# Fitting a helical minibinder to a mixed nonpolar and charged surface

A protein surface that mixes nonpolar patches with acidic and basic side chains poses a double problem: a binder has to cover the patches while leaving each nearby charge with water or a suitable partner. The site here, formed largely by strands, was such a surface on a putative ATP-dependent zinc protease domain-containing protein from Xanthomonadales.

Target sequence: MSPQDAPTTAASPVAVRTSLGWRERVSLPGLGIGSIKAKLDSGARSSSLHVEAIETFHAGGVLQVRFVVRLRRKLERYASCAAPVLDRRHVTDSGGHRSERWFIATEVEIAGQRFATEMNLSDRGAMMFPLLLGRSAIAGRFRIDPDLSYTCPRPPRVPTGHSPLRA

Starting 70-residue minibinder: DLKDILEKEKNSKDPEFRRVGKRLLKLLEEKGFINPSHKKMLKKIAKEPNPKKAMKLALAFYVQYYEDNQ

Each mutant carried one or more swaps in the binder and was compared with the parent, the best design up to that point. All structures and effects described here were predicted by a model, and none was tested in an experiment.

## 1. Position 56

The first swap was K to D at position 56, in the binder's fourth helix. The starting design could not be placed reliably on the target, so K56 had no assignable partners. Predicted binding was stronger, and the mutant became the parent. D56 formed a salt bridge with target R141, suggesting that an attraction had replaced a repulsion between positive charges.

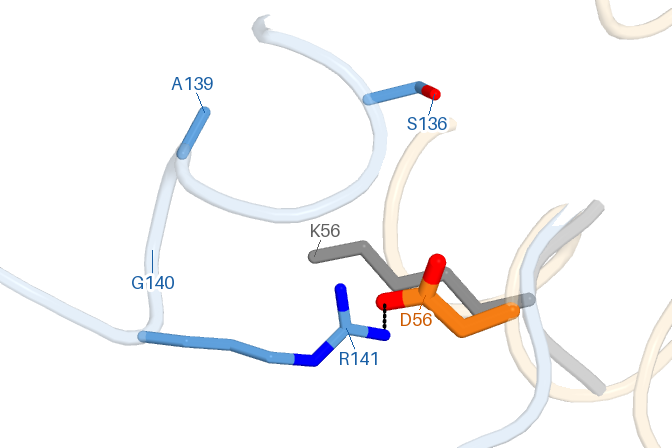
K to D at position 56, with the old side chain in gray, the new one in orange, and target S136, A139, G140 and R141 in blue. Dashes in these pictures mark polar contacts in a single prediction; the text goes by what most predictions agree on, which may be fewer bonds.

## 2. Position 63

V to A at position 63 shortened a fourth-helix side chain that rested on target A105 and T106. The mutant was predicted to bind far worse, so valine stayed. No dependable binding arrangement remained, probably because alanine was too small to fill the space against the target's strands.

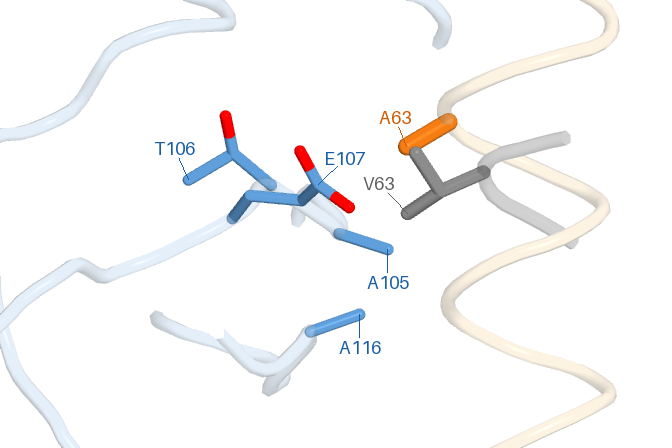
V to A at position 63, beside target A105, T106, E107 and A116.

## 3. Position 67

E to K at position 67 reversed a fourth-helix charge that sat near the similarly acidic target E107. This mutant was superior by the score and was carried forward. K67 made a salt bridge with E107, a plausible source of the gain. Elsewhere, binder R23 now packed against target L86, and binder L59 against target E118.

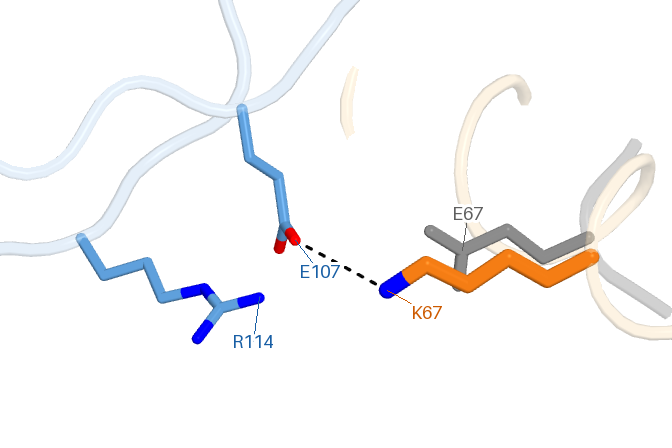
E to K at position 67, with target E107 and R114.

## 4. Positions 59 and 60

L to N at position 59 came with A to I at position 60, both in the fourth helix. L59 had lain across target A116, T117 and E118, while A60 only grazed A116. Predicted binding was much weaker, and both swaps were dropped. The model no longer settled on a placement. Polar asparagine may have been a poor substitute for leucine, or isoleucine may have crowded the interface.

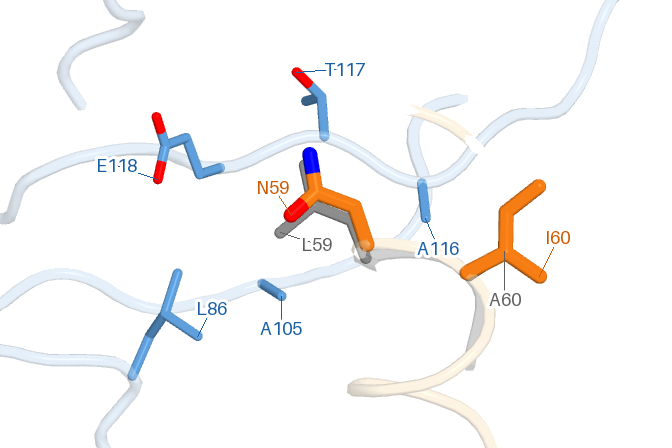
L to N at position 59 and A to I at position 60, overlaid on the parent's pose near target L86, A116, T117 and E118.

## 5. Positions 19, 23 and 52

This mutant combined R to E at position 19, R to L at position 23 and K to Y at position 52. In the second helix, R19 had formed salt bridges with target D87 and E118 while lying against R89, and R23 had hydrogen-bonded to the backbone of target V85 and L86. K52, in the fourth helix, had bonded to the backbone of target S136.

By the model, the mutant was less likely to bind, and the parent stood. The binder shifted, E19 and Y52 found no lasting partners, and L23 only brushed target L86. Putting an acid where two target acids had been paired probably hurt, although no swap was isolated.

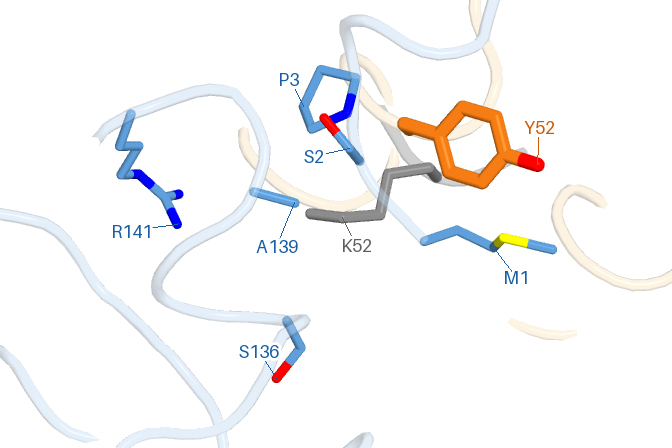
K to Y at position 52, with target residues including S136, A139 and R141.

## 6. Positions 52 and 59

K to N at position 52 was paired with L to I at position 59. The lysine had contacted target S136, and the leucine target A116, T117 and E118. The pair was far inferior by the score and was discarded. With no reliable placement, contacts could not explain the loss. Isoleucine branches closer to the backbone than leucine and may have fitted badly, but N52 could also have been responsible.

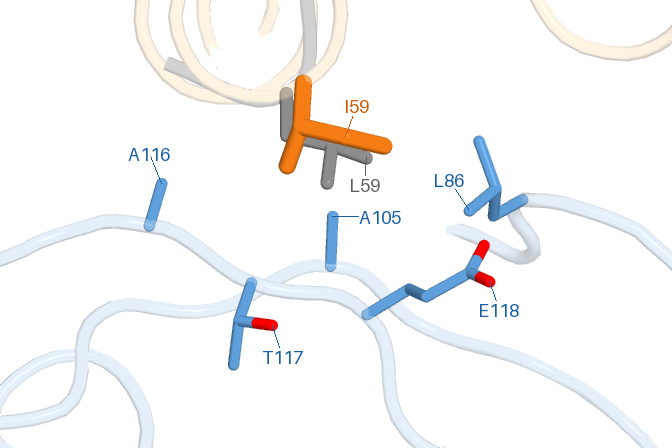
L to I at position 59, among target L86, A105, A116, T117 and E118.

## 7. Position 23

R to P at position 23 replaced the arginine that bonded to the backbone of target V85 and L86. The mutant was predicted to bind worse and was set aside. P23 still packed against L86 but made neither hydrogen bond. Proline also lacks a backbone NH, so it may have strained the second helix.

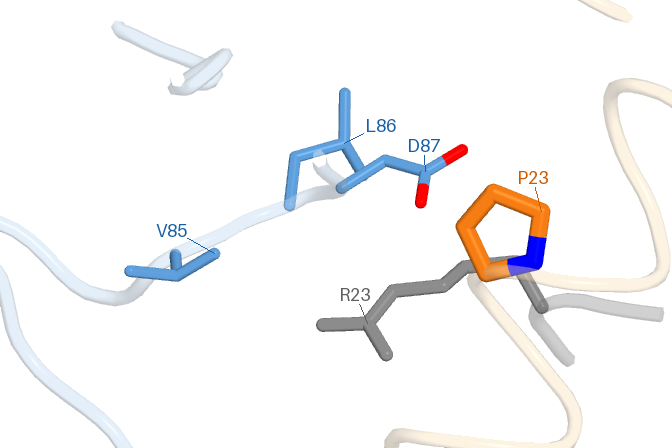
R to P at position 23, next to target V85, L86 and D87.

## 8. Positions 19, 53 and 62

The swaps were R to Y at position 19, K to R at position 53 and Y to F at position 62. R19 had paired with target D87 and E118. In the fourth helix, K53 had no regular partner and Y62 leaned on target L86. Predicted binding was weaker, so none was kept.

Y19 lay against target D87 and R89 without salt bridges, R53 stayed unengaged, and F62 touched target L86 and A105. Binder R23 also lost its hydrogen bonds to the target backbone. The added packing apparently did not repay the lost polar contacts.

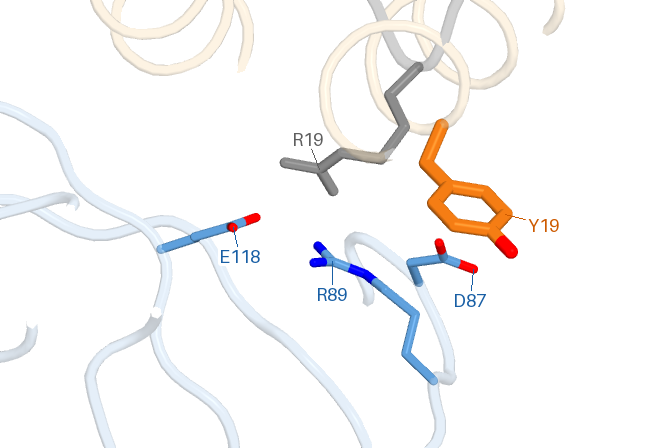
R to Y at position 19, with target D87, R89 and E118.

## 9. Positions 23 and 31

R to M at position 23 accompanied K to H at position 31, both in the second helix. R23 had held the backbone of target V85 and L86, while K31 skimmed target G60, G61 and V62. The mutant was more likely to bind, by the model, and became the parent.

M23 packed against target L86, H31 grazed target V62, and binder V63 gained contact with target A116. The arginine's hydrogen bonds thus seemed dispensable. A nonpolar neighbor may have suited L86, though either swap could have supplied the gain.

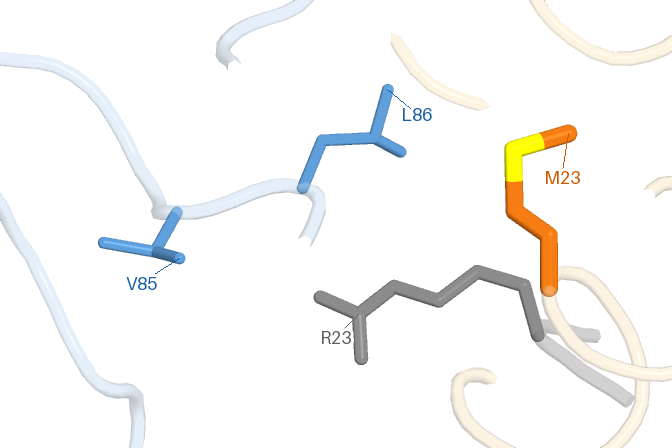
R to M at position 23, beside target V85 and L86.

## 10. Positions 60, 62 and 66

Three fourth-helix swaps came together: A to L at position 60, Y to S at position 62 and Y to A at position 66. A60 had scarcely met target A116, Y62 had covered target L86 and A105 while bonding to the V85 backbone, and Y66 had rested on target V62 and P84. Predicted binding was far weaker, and the parent was retained.

L60 packed against target A116, but binder V63 lost that contact. S62 hardly reached the target, and A66 kept only target P84. Removing two aromatic rings probably uncovered too much nonpolar surface.

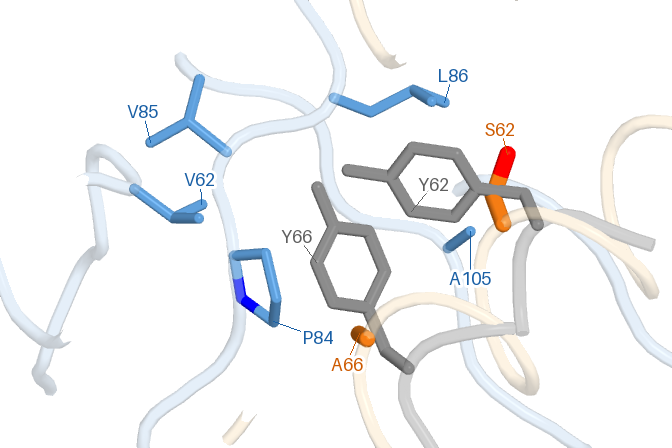
Y to S at position 62 and Y to A at position 66, with target V62, P84, V85, L86 and A105.

## 11. Positions 63 and 66

V to F at position 63 was joined by Y to I at position 66. V63 had nestled among target A105, T106, E107 and A116, and Y66 had spanned target V62 and P84. Inferior by the score, the mutant was not kept.

F63 reached target G30 but left A105, I66 retained only target P84, and binder K67 lost its salt bridge. Phenylalanine may have been too bulky for the valine's niche, or isoleucine too short to replace tyrosine.

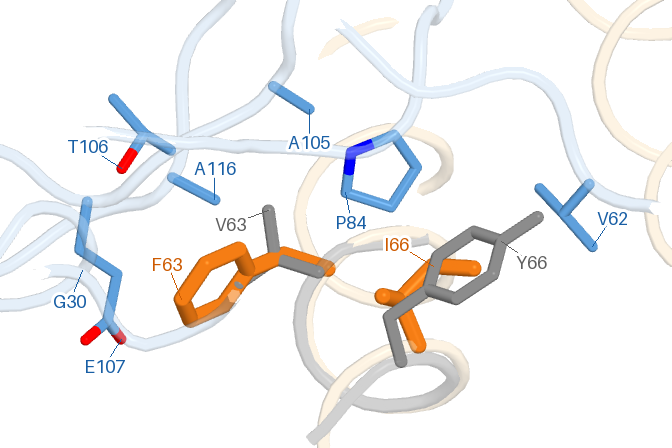
V to F at position 63 and Y to I at position 66, with target residues including G30, V62, P84, A105 and E107.

## 12. Position 56

D to W at position 56 replaced the salt-bridge partner of target R141. The model made this mutant far less likely to bind, and aspartate stayed. No trustworthy placement emerged. A large neutral ring presumably could not substitute for the charge pair, and its bulk may have added to the cost.

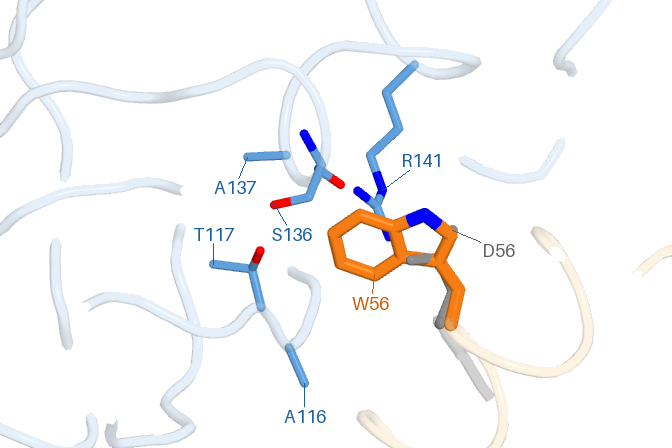
D to W at position 56, overlaid on the parent's pose with target A116, T117, S136, A137 and R141.

## 13. Positions 23, 62 and 67

This mutant carried M to L at position 23, Y to I at position 62 and K to E at position 67. M23 and Y62 had both packed against target L86, with Y62 also contacting target A105 and the V85 backbone. K67 had paired with target E107. The mutant was predicted to bind better, and all three swaps passed into the parent.

L23 and I62 both met target L86, now joined by binder L59. Binder R19 regained a salt bridge with target D87, and binder K52 bonded to the backbone of target A139. E67 again faced the like charge of target E107. Since lysine had been favored there as a single swap, the aliphatic cluster around L86 and the added polar contacts may have outweighed a penalty at position 67.

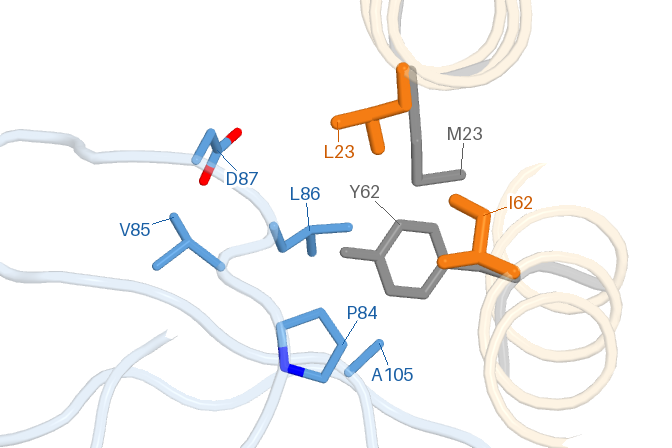
Y to I at position 62 and M to L at position 23, with target P84, V85, L86, D87 and A105.

## 14. Positions 26 and 66

K to Y at position 26 came with Y to T at position 66. K26, in the second helix, had lightly touched target V85 and L86, while Y66 covered target V62 and P84. By the score the mutant was far inferior, and it was dropped.

The binder moved, with Y26 grazing target H58 and L63 and T66 keeping only target P84. Binder L27 and Y65 reached target V62, but binder K52 lost hold of target A139. Shrinking position 66 may have encouraged the shift, though Y26 could have contributed.

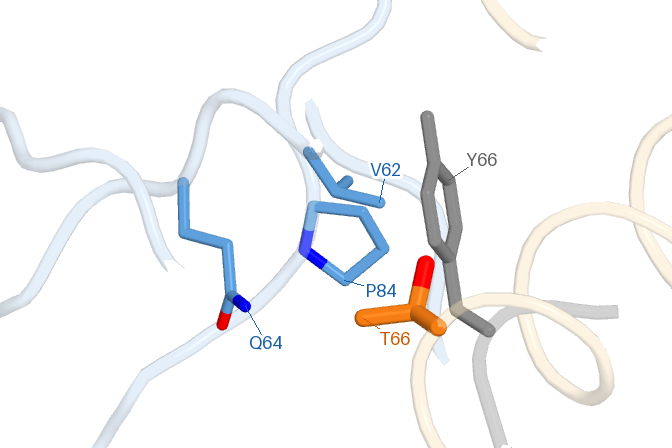
Y to T at position 66, near target V62, Q64 and P84.

## 15. Position 56

D to K at position 56 restored the starting residue in place of the acid paired with target R141. Predicted binding became much weaker, so the parent kept D56. As at the start, the binder could not be placed with confidence. The improvements elsewhere apparently could not offset a positive charge facing R141.

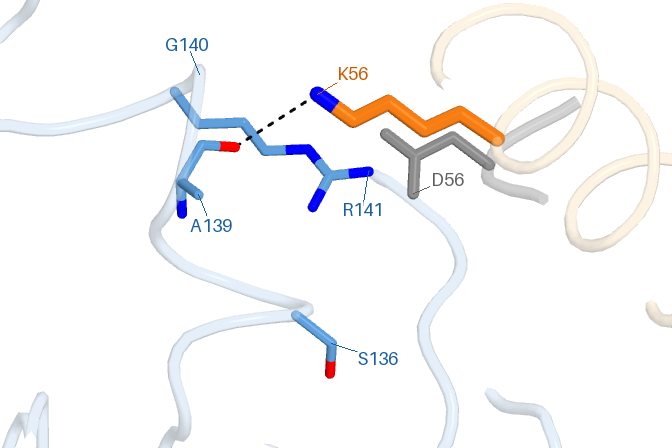
D to K at position 56, with target S136, A139, G140 and R141.

## 16. Position 19

R to K at position 19 exchanged one basic side chain for another, where arginine had bridged target D87 and E118. The mutant was predicted to bind far worse, and arginine was retained. K19 paired only with E118 and remained near the positive target R89. Binder K52 lost target A139, and binder V63 lost target A116. Arginine's broad guanidinium group probably spanned the two acids in a way that lysine's single amine could not.

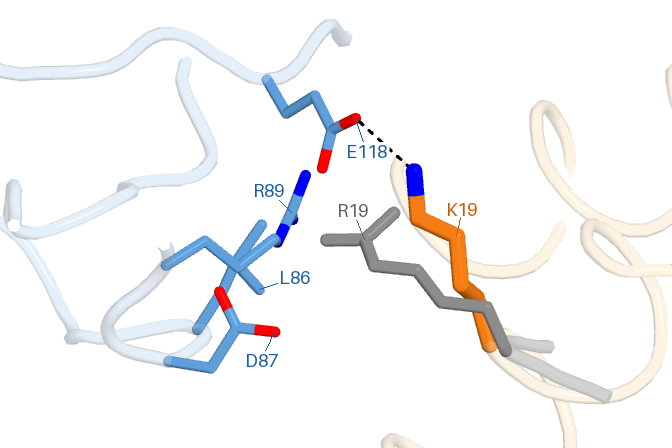
R to K at position 19, among target L86, D87, R89 and E118.

## 17. Position 59

L to M at position 59 altered a side chain seated against target L86, T117 and E118. Predicted binding was essentially unchanged, and the parent kept leucine. M59 preserved those contacts and added target A116, while binder K52 stopped packing against target A139. Flexible methionine seemed to fill the space about as well as leucine.

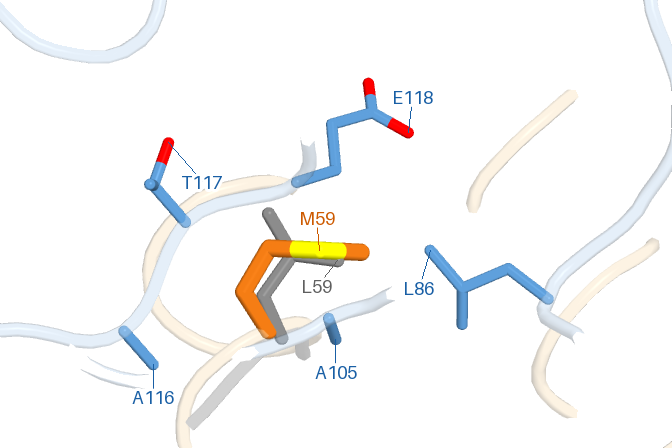
L to M at position 59, with target L86, A105, A116, T117 and E118.

## 18. Positions 19, 26 and 60

The swaps were R to D at position 19, K to Y at position 26 and A to K at position 60. R19 had paired with target D87 and E118, K26 had skimmed target V85 and L86, and A60 had grazed target A116. The mutant was much less likely to bind, by the model, and was discarded.

The binder shifted, and D19 paired with target R45 instead, while Y26 and K60 made only glancing contacts. Binder L59 traded target E118 for A116, and binder Y66 lost target V62. The charge reversal was the likeliest cause, although it was not tested alone.

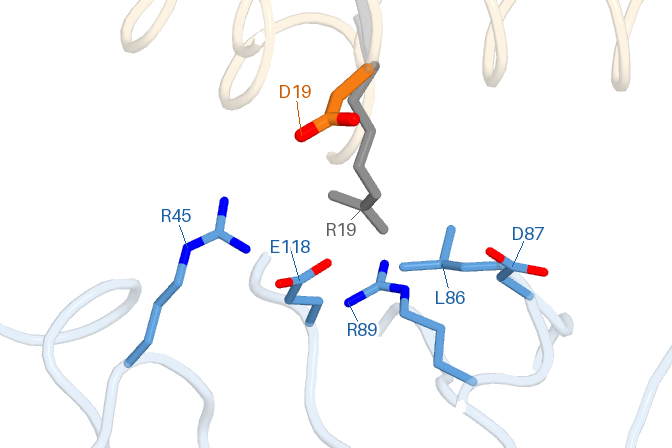
R to D at position 19, with target R45, L86, D87, R89 and E118.

## The best design and what the predictions favored

Mutant 13 was the best overall, with predicted binding far stronger than that of the starting design and a confidently modelled interface. Its net swaps were R to L at position 23, K to H at position 31, K to D at position 56 and Y to I at position 62.

Final sequence: DLKDILEKEKNSKDPEFRRVGKLLLKLLEEHGFINPSHKKMLKKIAKEPNPKKAMDLALAFIVQYYEDNQ

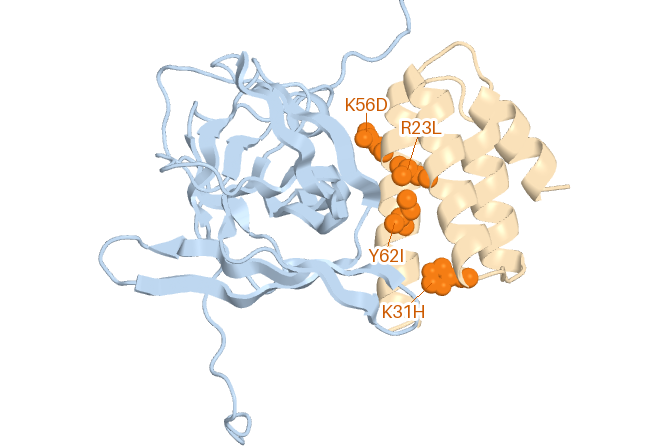
The whole final complex, with the target in pale blue, the binder in pale orange and the side chains that differ from the start as orange spheres.

The predictions favored two charged anchors on the binder: aspartate at position 56 facing target R141, and arginine at position 19 spanning target D87 and E118. Single swaps supported both, and even lysine could not stand in for that arginine.

They also favored closely fitted nonpolar side chains: valine at position 63 against target A105 and T106, leucine or methionine at position 59, and leucine at position 23 with isoleucine at position 62 around target L86. Binder Y66, over target V62 and P84, and binder K52, at the target backbone, appeared worth keeping, though each was changed only alongside other swaps. Lysine at position 67 helped on its own, but the best design did without it.

The choices to avoid were lysine or tryptophan at position 56, alanine at position 63, proline at position 23 and any of the tested replacements for R19. Combined swaps also cast doubt on asparagine or isoleucine at position 59, serine at position 62, phenylalanine at position 63 and smaller side chains at position 66.